# Editing a minibinder against an actinomycete polyketide cyclase

The target was a polyketide cyclase from Actinomycetes, possibly a single domain of the full protein. Its partner was a 68-residue minibinder with two helices joined by a long loop.

Target sequence: MNGQPGATREFTIVRELEAPRELVFRAWTDPEHLTRWFGPRGCSTPRASIATDVRPGGTWRATMVLDETGQEFPTGGFYLEVREPERLVLTWREPGGDDESVVTVVLADLGEGRTAMTFHQAGFTTEETRRGVHEGWSSAFDRLCEHVTDPEGKSA

Starting binder: MTLEELERAIEREIEEYEQEEDFGPRYSEFGYPMGGVEYTEETRQREIEELRRILERVREKIRRERAQ

Modelled complex:
Amino acid sequence: MNGQPGATREFTIVRELEAPRELVFRAWTDPEHLTRWFGPRGCSTPRASIATDVRPGGTWRATMVLDETGQEFPTGGFYLEVREPERLVLTWREPGGDDESVVTVVLADLGEGRTAMTFHQAGFTTEETRRGVHEGWSSAFDRLCEHVTDPEGKSA
Amino acid sequence: MTLEELERAIEREIEEYEQEEDFGPRYSEFGYPMGGVEYTEETRQREIEELRRILERVREKIRRERAQ
Repeated sequence: MNGQPGATREFTIVRELEAPRELVFRAWTDPEHLTRWFGPRGCSTPRASIATDVRPGGTWRATMVLDETGQEFPTGGFYLEVREPERLVLTWREPGGDDESVVTVVLADLGEGRTAMTFHQAGFTTEETRRGVHEGWSSAFDRLCEHVTDPEGKSA
Repeated sequence: MTLEELERAIEREIEEYEQEEDFGPRYSEFGYPMGGVEYTEETRQREIEELRRILERVREKIRRERAQ
């Protein structure tokens, strides 16, 4: 475990998704998809809170809401790279903090309608923050996996 | 990213889990509790097992491409 104080802290999550890269990329960039999976289990991300201007320099925003209490966690940033369907780089502003980290999403075709998603985030100032954000994304990606397997299911 | 880079990334993630022994509750950096979320030996092994399954599929794809 890397616990160096003040240094950039980071993590990577690799997931296999039962969907082609094009659908996974849309799930990351289309507010109608984001509202279905964005945020850890126990949170909702209302459609009205989501805006994405998917181009280099464009902004994105979303507000996660804890289902049990209604507490809101606004977040956002801007895109640095947009290379559909394989690569997305964006900044991530921590709710309630001053820190900004960088997210990189790379989508590799595994064939047979499957994608390997490599998620990397770097720039955390504390190990506690890195761990918490890692757990949040791990939970959110379970929802993403479910969503891309049945993208029309619950909304139909 | 090449398949070989992906293979190495997965191997690193497995190694990080194998060395992570700070078990206990995990909280989101966003300041809200993620009720029931705890990092245990069982959750560590589950993550490693999932990564090993992905790793095998990536390695098989590498082998198939090299055989062409």

The site on the target had three parts. A strand surface presented Thr12, Val14, Arg15, Glu16, Leu110 and Thr118. A helix carried the charged Arg131 and Glu135, and beside it lay a largely nonpolar patch that included Pro40, Met64, Phe73 and Trp92. The binder's helices lay against the strands, while its loop reached the target's helix and the patch.

Every structure and binding outcome described here was computed, not measured. Each round made one edit to the best design so far and was judged against that design.

## Round 1: R26I

The R26I form of the binder was predicted to grip the target less tightly. Arg26, in the binder's loop, had rested against target Glu135, close to the like charge of target Arg131. Isoleucine removed that repulsion and touched both residues, but the binder shifted position. A long polar side chain may have suited this charged surface better. The edit was dropped.

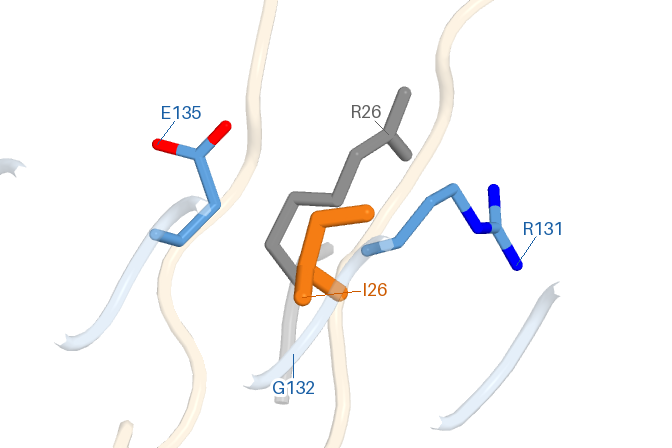
R26I beside target Arg131, Gly132 and Glu135, with the old side chain gray, the new one orange and target residues blue. Only one of the repeated predictions is pictured each time, with dashes for its possible hydrogen bonds; the text goes by what most predictions agree on, which may be fewer bonds.

## Round 2: D22L

Predicted binding after D22L was far weaker. Asp22, in the binder's loop, had formed a salt bridge with target Arg131. Leucine has a similar branched shape but no charge, and the variant could not be placed on the target with confidence. The charge pair probably helped anchor the loop. Asp22 stayed.

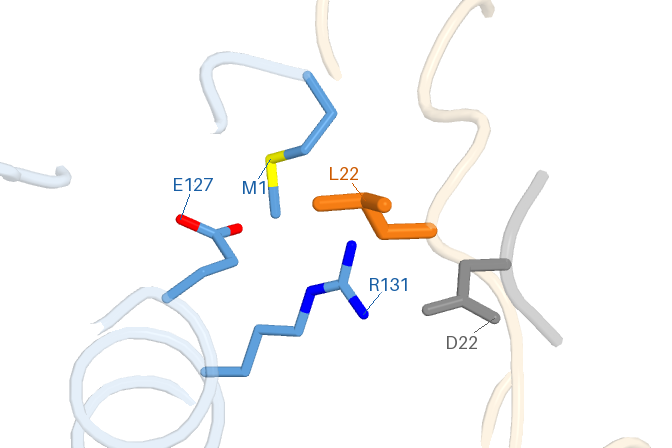
D22L, laid onto the earlier design's pose, with target Met1, Glu127 and Arg131.

## Round 3: R26F

Relative to the best design so far, R26F weakened the modelled association with the target. The ring touched target Arg131 but lacked arginine's contact with Glu135. The binder moved: its Ser28 reached target Gly132, while its Glu13 left target Ile13 and Val14 and its Met34 left target Pro40. As with isoleucine, a sizeable nonpolar group here seemed to unsettle the pose. Arg26 was retained.

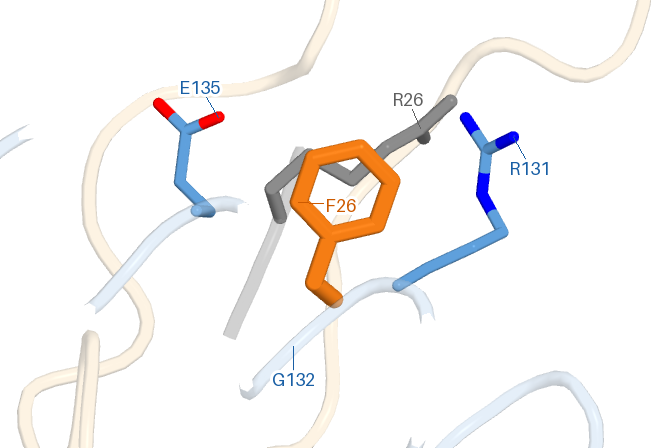
R26F with target Arg131, Gly132 and Glu135.

## Round 4: E13D

Basically, E13D pushed predicted binding sharply downward. From the binder's first helix, Glu13 had lain against target Ile13 and hydrogen-bonded to the backbone of Val14. With aspartate, no reliable pose emerged. Because aspartate keeps the charge but is one carbon shorter, reach was the likely problem. The edit was discarded.

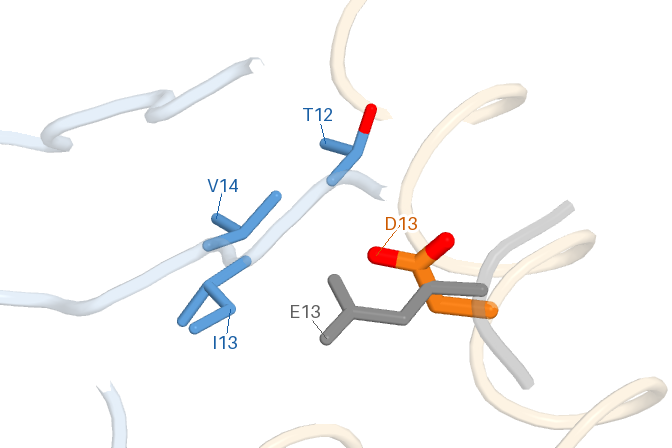
E13D with target Thr12, Ile13 and Val14.

## Round 5: G31F

The G31F form was predicted to grip the target more tightly. Gly31, in the binder's loop, had made no lasting contact. Phenylalanine settled among target Pro40, Met64, Trp92, Val133, Gly136 and Trp137, and burying a ring in these nonpolar surroundings probably drove the gain.

The pose also shifted. Binder Tyr17 gained a hydrogen bond to target His134, and binder Arg26 a salt bridge to target Glu135. Binder Glu13 traded target Ile13 and Val14 for Thr12, while binder Met1 left target Thr118. G31F was carried forward.

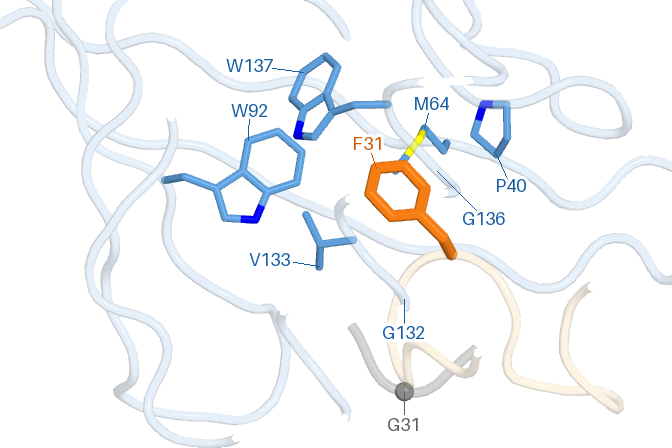
G31F, with the earlier binder laid onto the new pose, among target Pro40, Met64, Trp92, Val133, Gly136 and Trp137.

## Round 6: A9I

Computed binding after A9I was stronger. Ala9, on the binder's first helix, had had no consistent partner. Isoleucine reached target Thr118, and binder Met1 regained its contact with that residue. Threonine offers a methyl group for nonpolar packing, so the larger side chain plausibly closed a gap between helix and strand. A9I was kept alongside G31F.

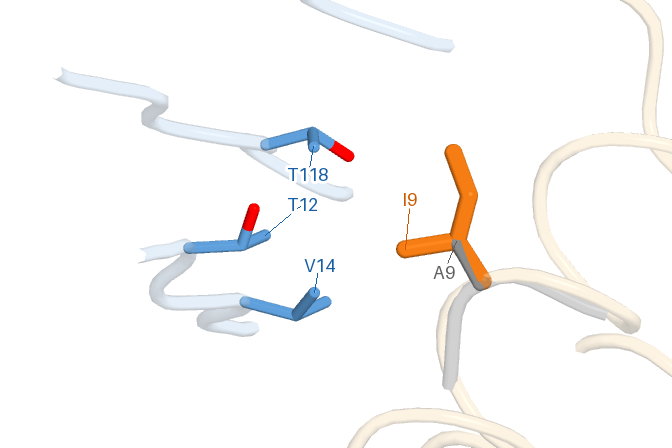
A9I with target Thr12, Val14 and Thr118.

## Round 7: P33V

Compared with the best design so far, P33V did not appreciably alter the predicted association. Pro33, in the binder's loop, had touched target Phe73, whereas valine touched Leu66. Binder Phe31 also lost contact with target Met64, Trp92 and Val133. The contacts did not explain why those losses cost so little. Proline stayed.

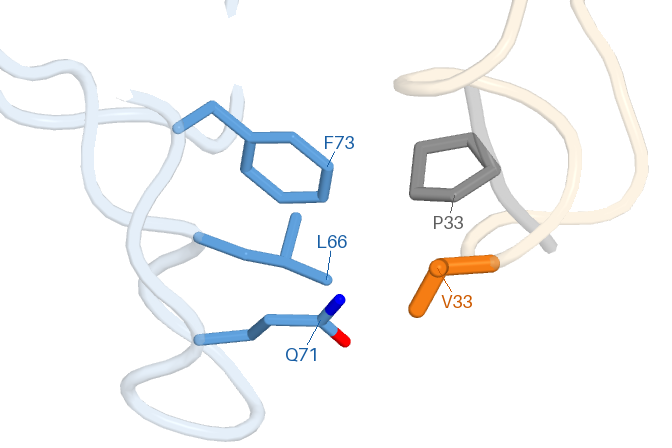
P33V with target Leu66, Gln71 and Phe73.

## Round 8: E20W

E20W pushed expected binding downward. Binder Glu20, a loop residue paired with target Arg131 at the start, by now only grazed target Met1. Tryptophan found no stable partner. Meanwhile, binder Tyr17, Arg26 and Tyr32 lost, respectively, a hydrogen bond to target His134, a salt bridge to Glu135 and contact with Gly136. The bulky ring may have disturbed the fit along the target's helix, and it was not kept.

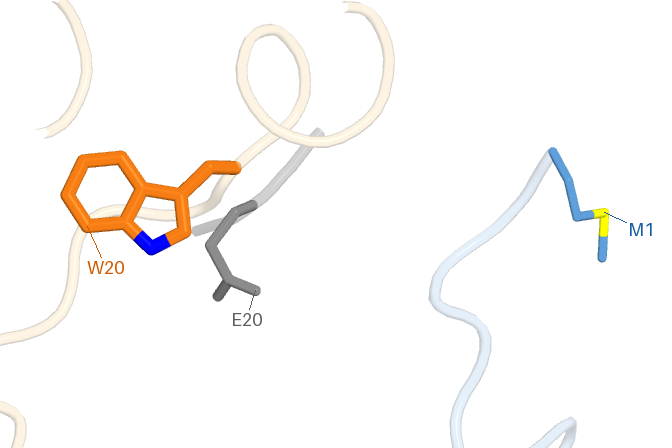
E20W with target Met1.

## Round 9: F30N

The F30N form was predicted to grip the target about as tightly. Phe30, in the binder's loop, had leaned on target Phe73 and Pro95, and the smaller, polar asparagine kept only Pro95. The ring apparently contributed little, although it sat next to Phe31. The edit was not adopted.

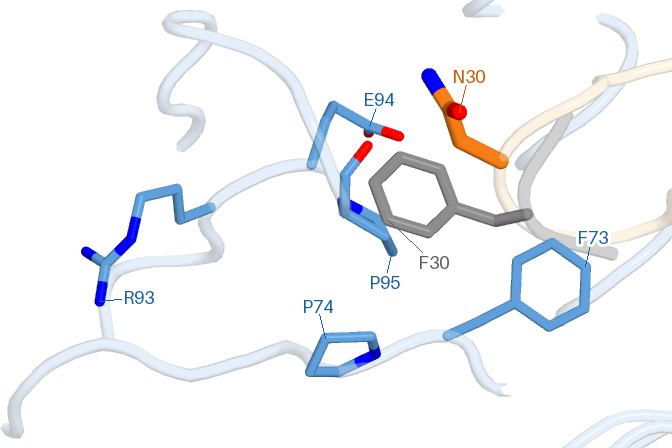
F30N with target Phe73, Glu94 and Pro95.

## Round 10: E47R

Modelled binding after E47R was stronger. Glu47, on the binder's second helix, had only brushed target Arg15 and Ser138. Arginine formed a salt bridge with target Glu135, suggesting that a longer, positive side chain suited this acidic neighbour. Elsewhere, binder Glu50 gained contact with target Arg15, and binder Tyr39 left target Glu135. E47R joined G31F+A9I in the best design so far.

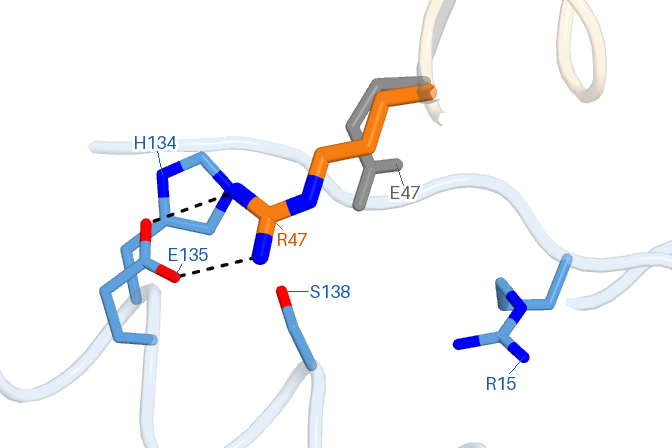
E47R with target Arg15, His134, Glu135 and Ser138.

## Round 11: I54D

Relative to the best design so far, I54D greatly weakened the predicted association. Ile54, on the binder's second helix, had lain across target Val14, Arg15 and Glu16. Aspartate touched only Glu16, setting negative charges side by side. Lost nonpolar packing and repulsion probably acted together.

Binder Leu6 gained contact with target Val14 and Ala116, and binder Arg46 paired with target Asp142. However, binder Glu13 left target Thr12, binder Tyr17 lost its hydrogen bond and binder Arg26 its salt bridge. Ile54 stayed.

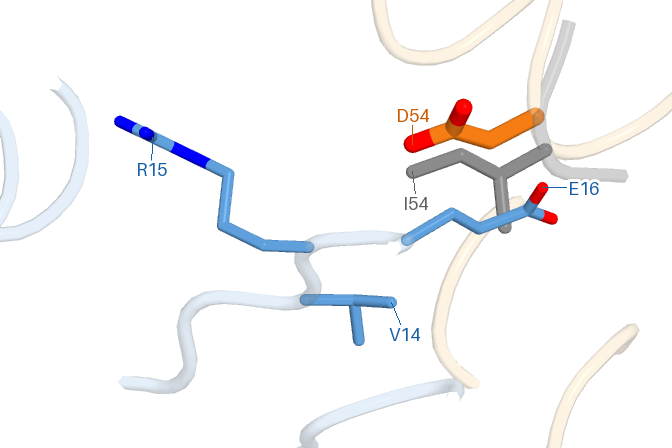
I54D with target Val14, Arg15 and Glu16.

## Round 12: Y32W

Basically, Y32W left predicted binding about where it was. Tyr32, in the binder's loop, had touched target Pro40, Glu135 and Gly136. Tryptophan kept these, added Gly132 and Ser139, and hydrogen-bonded to the Gly132 backbone, while binder Phe30 lost target Thr75. The broader footprint brought no clear benefit, which the contacts alone could not explain. Tyrosine was retained.

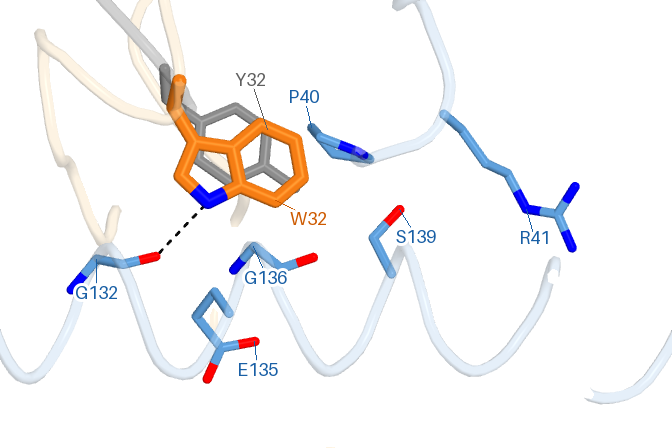
Y32W with target Pro40, Gly132, Glu135, Gly136 and Ser139.

## Round 13: I10E

The I10E form was expected to grip the target less tightly. Ile10, on the binder's first helix, had rested on target Val14. Glutamate still touched that valine, and binder Leu51 now did too. The likely difference was chemical: a carboxylate against a nonpolar side chain gives up some water without gaining a polar partner. The edit was dropped.

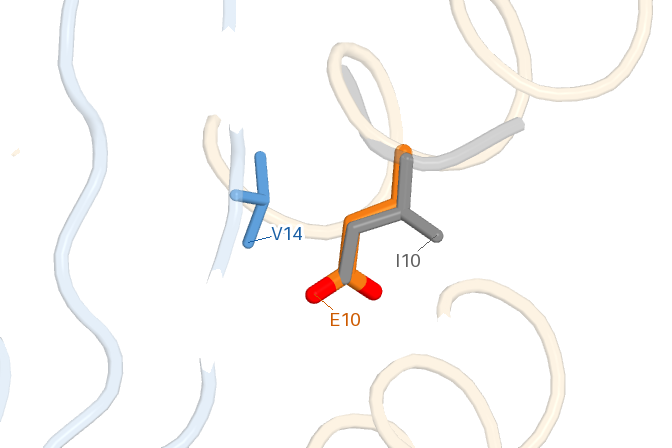
I10E with target Val14.

## Round 14: I54Y

Predicted binding after I54Y was weaker. Tyrosine covered target Val14, Arg15 and Glu16, as isoleucine had. However, binder Met1, Ile10 and Glu50 lost their packing against target Val106, Val14 and Arg15, respectively. The larger ring may have propped the helices away from the strands. Together with I54D, this suggested a preference for a compact nonpolar side chain, and Ile54 remained.

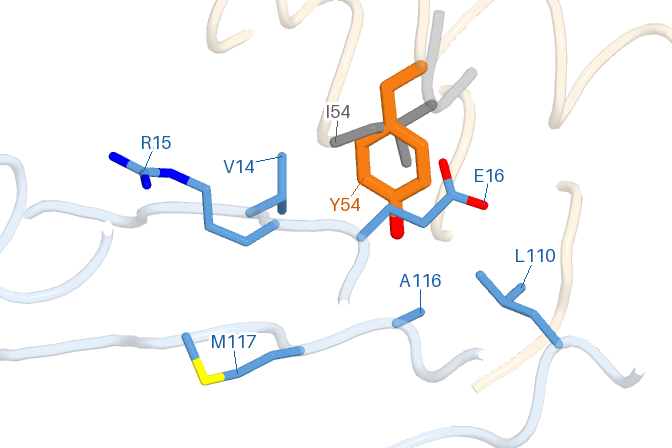
I54Y with target Val14, Arg15, Glu16, Leu110 and Ala116.

## Round 15: R26V

Against the best design so far, R26V left the computed association essentially unaltered. Valine still touched target Arg131 and Glu135, but gave up both the repulsion from the former and the salt bridge to the latter, changes that may have cancelled. Binder Asp22 gained a backbone hydrogen bond to target Arg131, while binder Phe30 lost target Thr75 and Trp92, and binder Phe31 lost target Trp137.

Valine was perhaps easier to accommodate than isoleucine or phenylalanine, though those had been tried in an earlier design. The edit was not taken forward.

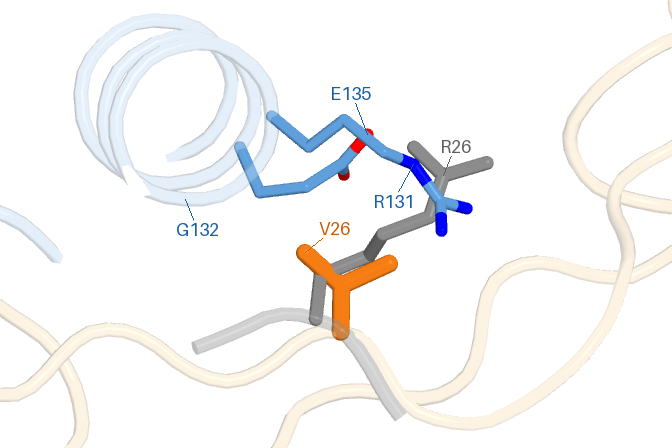
R26V with target Arg131, Gly132 and Glu135.

## Round 16: K61M

K61M pushed predicted binding neither clearly up nor down. Lys61, late in the binder's second helix, had touched target Leu110, and methionine did likewise. Binder Arg57 also reached that leucine, and binder Tyr32 gained a hydrogen bond to the backbone of target Glu135. Lysine's hydrocarbon stem presumably already supplied the packing that methionine offered, and lysine stayed.

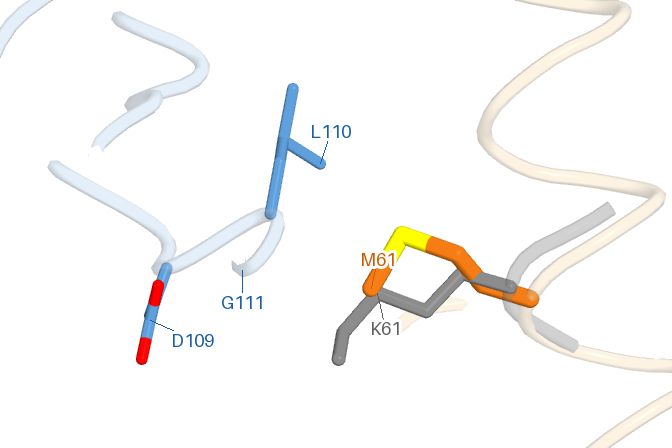
K61M with target Asp109, Leu110 and Gly111.

## Round 17: F30Y

The F30Y form was predicted to hold the target about as tightly. By this stage, binder Phe30 touched target Met64, Phe73, Thr75, Trp92 and Pro95, of which tyrosine kept only Pro95. Binder Met34 gained target Leu66, while target Glu135 lost its salt bridge to binder Arg26 and its contact with binder Tyr32. As with F30N, the position seemed more tolerant than its contacts implied. Phe30 was kept.

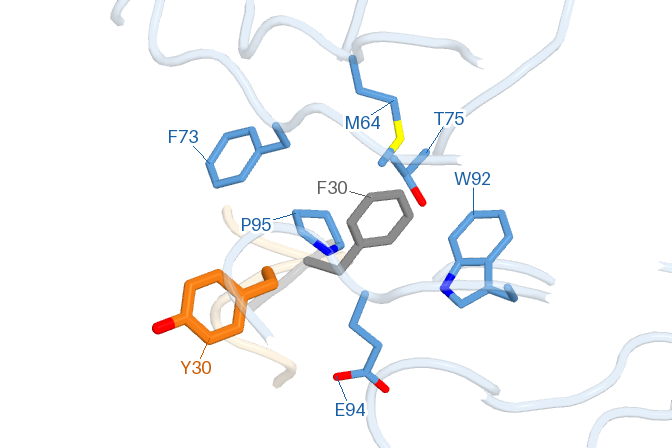
F30Y with target Met64, Phe73, Thr75, Trp92 and Pro95.

## Round 18: R26W

Modelled binding after R26W was weaker. Tryptophan touched target Arg131 but lost Glu135 altogether. Binder Tyr17 lost its hydrogen bond to target His134, and binder Phe31 and Tyr32 left target Trp137 and Gly136, respectively. Since valine had given up the same salt bridge without clear cost, bulk was a likelier cause than lost charge. Arg26 stayed.

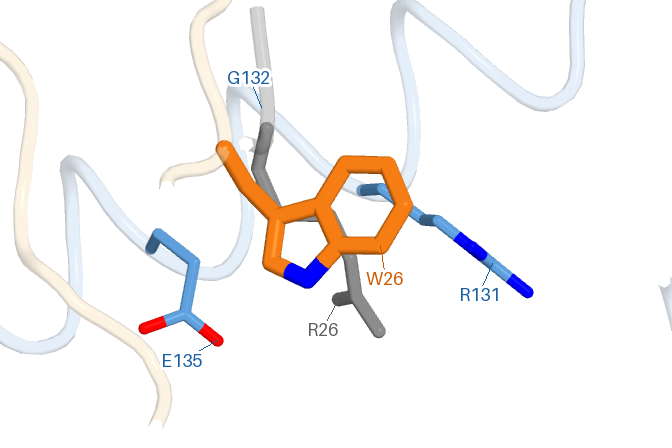
R26W with target Arg131, Gly132 and Glu135.

## The final design and what the target favored

The best design overall was A9I+G31F+E47R. It was predicted to bind far better than the starting binder, and its interface was modelled with confidence.

Final binder: MTLEELERIIEREIEEYEQEEDFGPRYSEFFYPMGGVEYTEETRQRRIEELRRILERVREKIRRERAQ

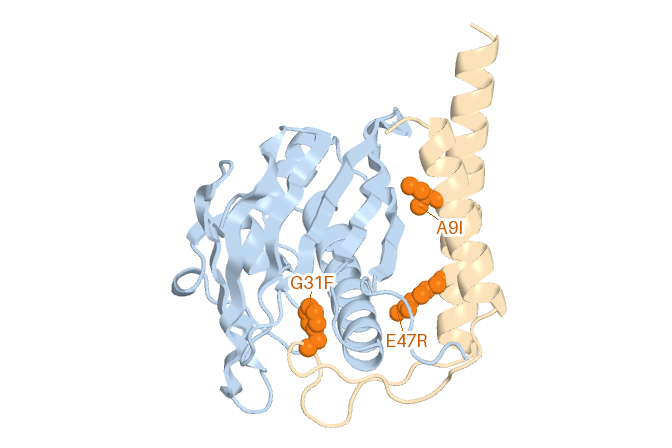
The whole final complex, with the target pale blue, the binder pale orange and the side chains changed by A9I+G31F+E47R as orange spheres.

In the binder's loop, the predictions favored phenylalanine at position 31, filling the nonpolar space by target Pro40, Met64, Val133 and Trp137. Along the target's strands, they favored medium-sized aliphatic side chains: binder Ile9 against target Thr118, and binder Ile10 and Ile54 against target Val14. Binder position 13, tested only in the starting pose, appeared to need glutamate's length. At the target's helix, they favored complementary charges, with binder Asp22 facing target Arg131 and binder Arg47 facing target Glu135.

Binder positions 30, 32, 33 and 61 tolerated the edits tried without predicted gain. The predictions argued against acidic residues at 10 or 54, a large ring at 20 or 54, a nonpolar replacement for Asp22, and nonpolar side chains larger than valine at 26.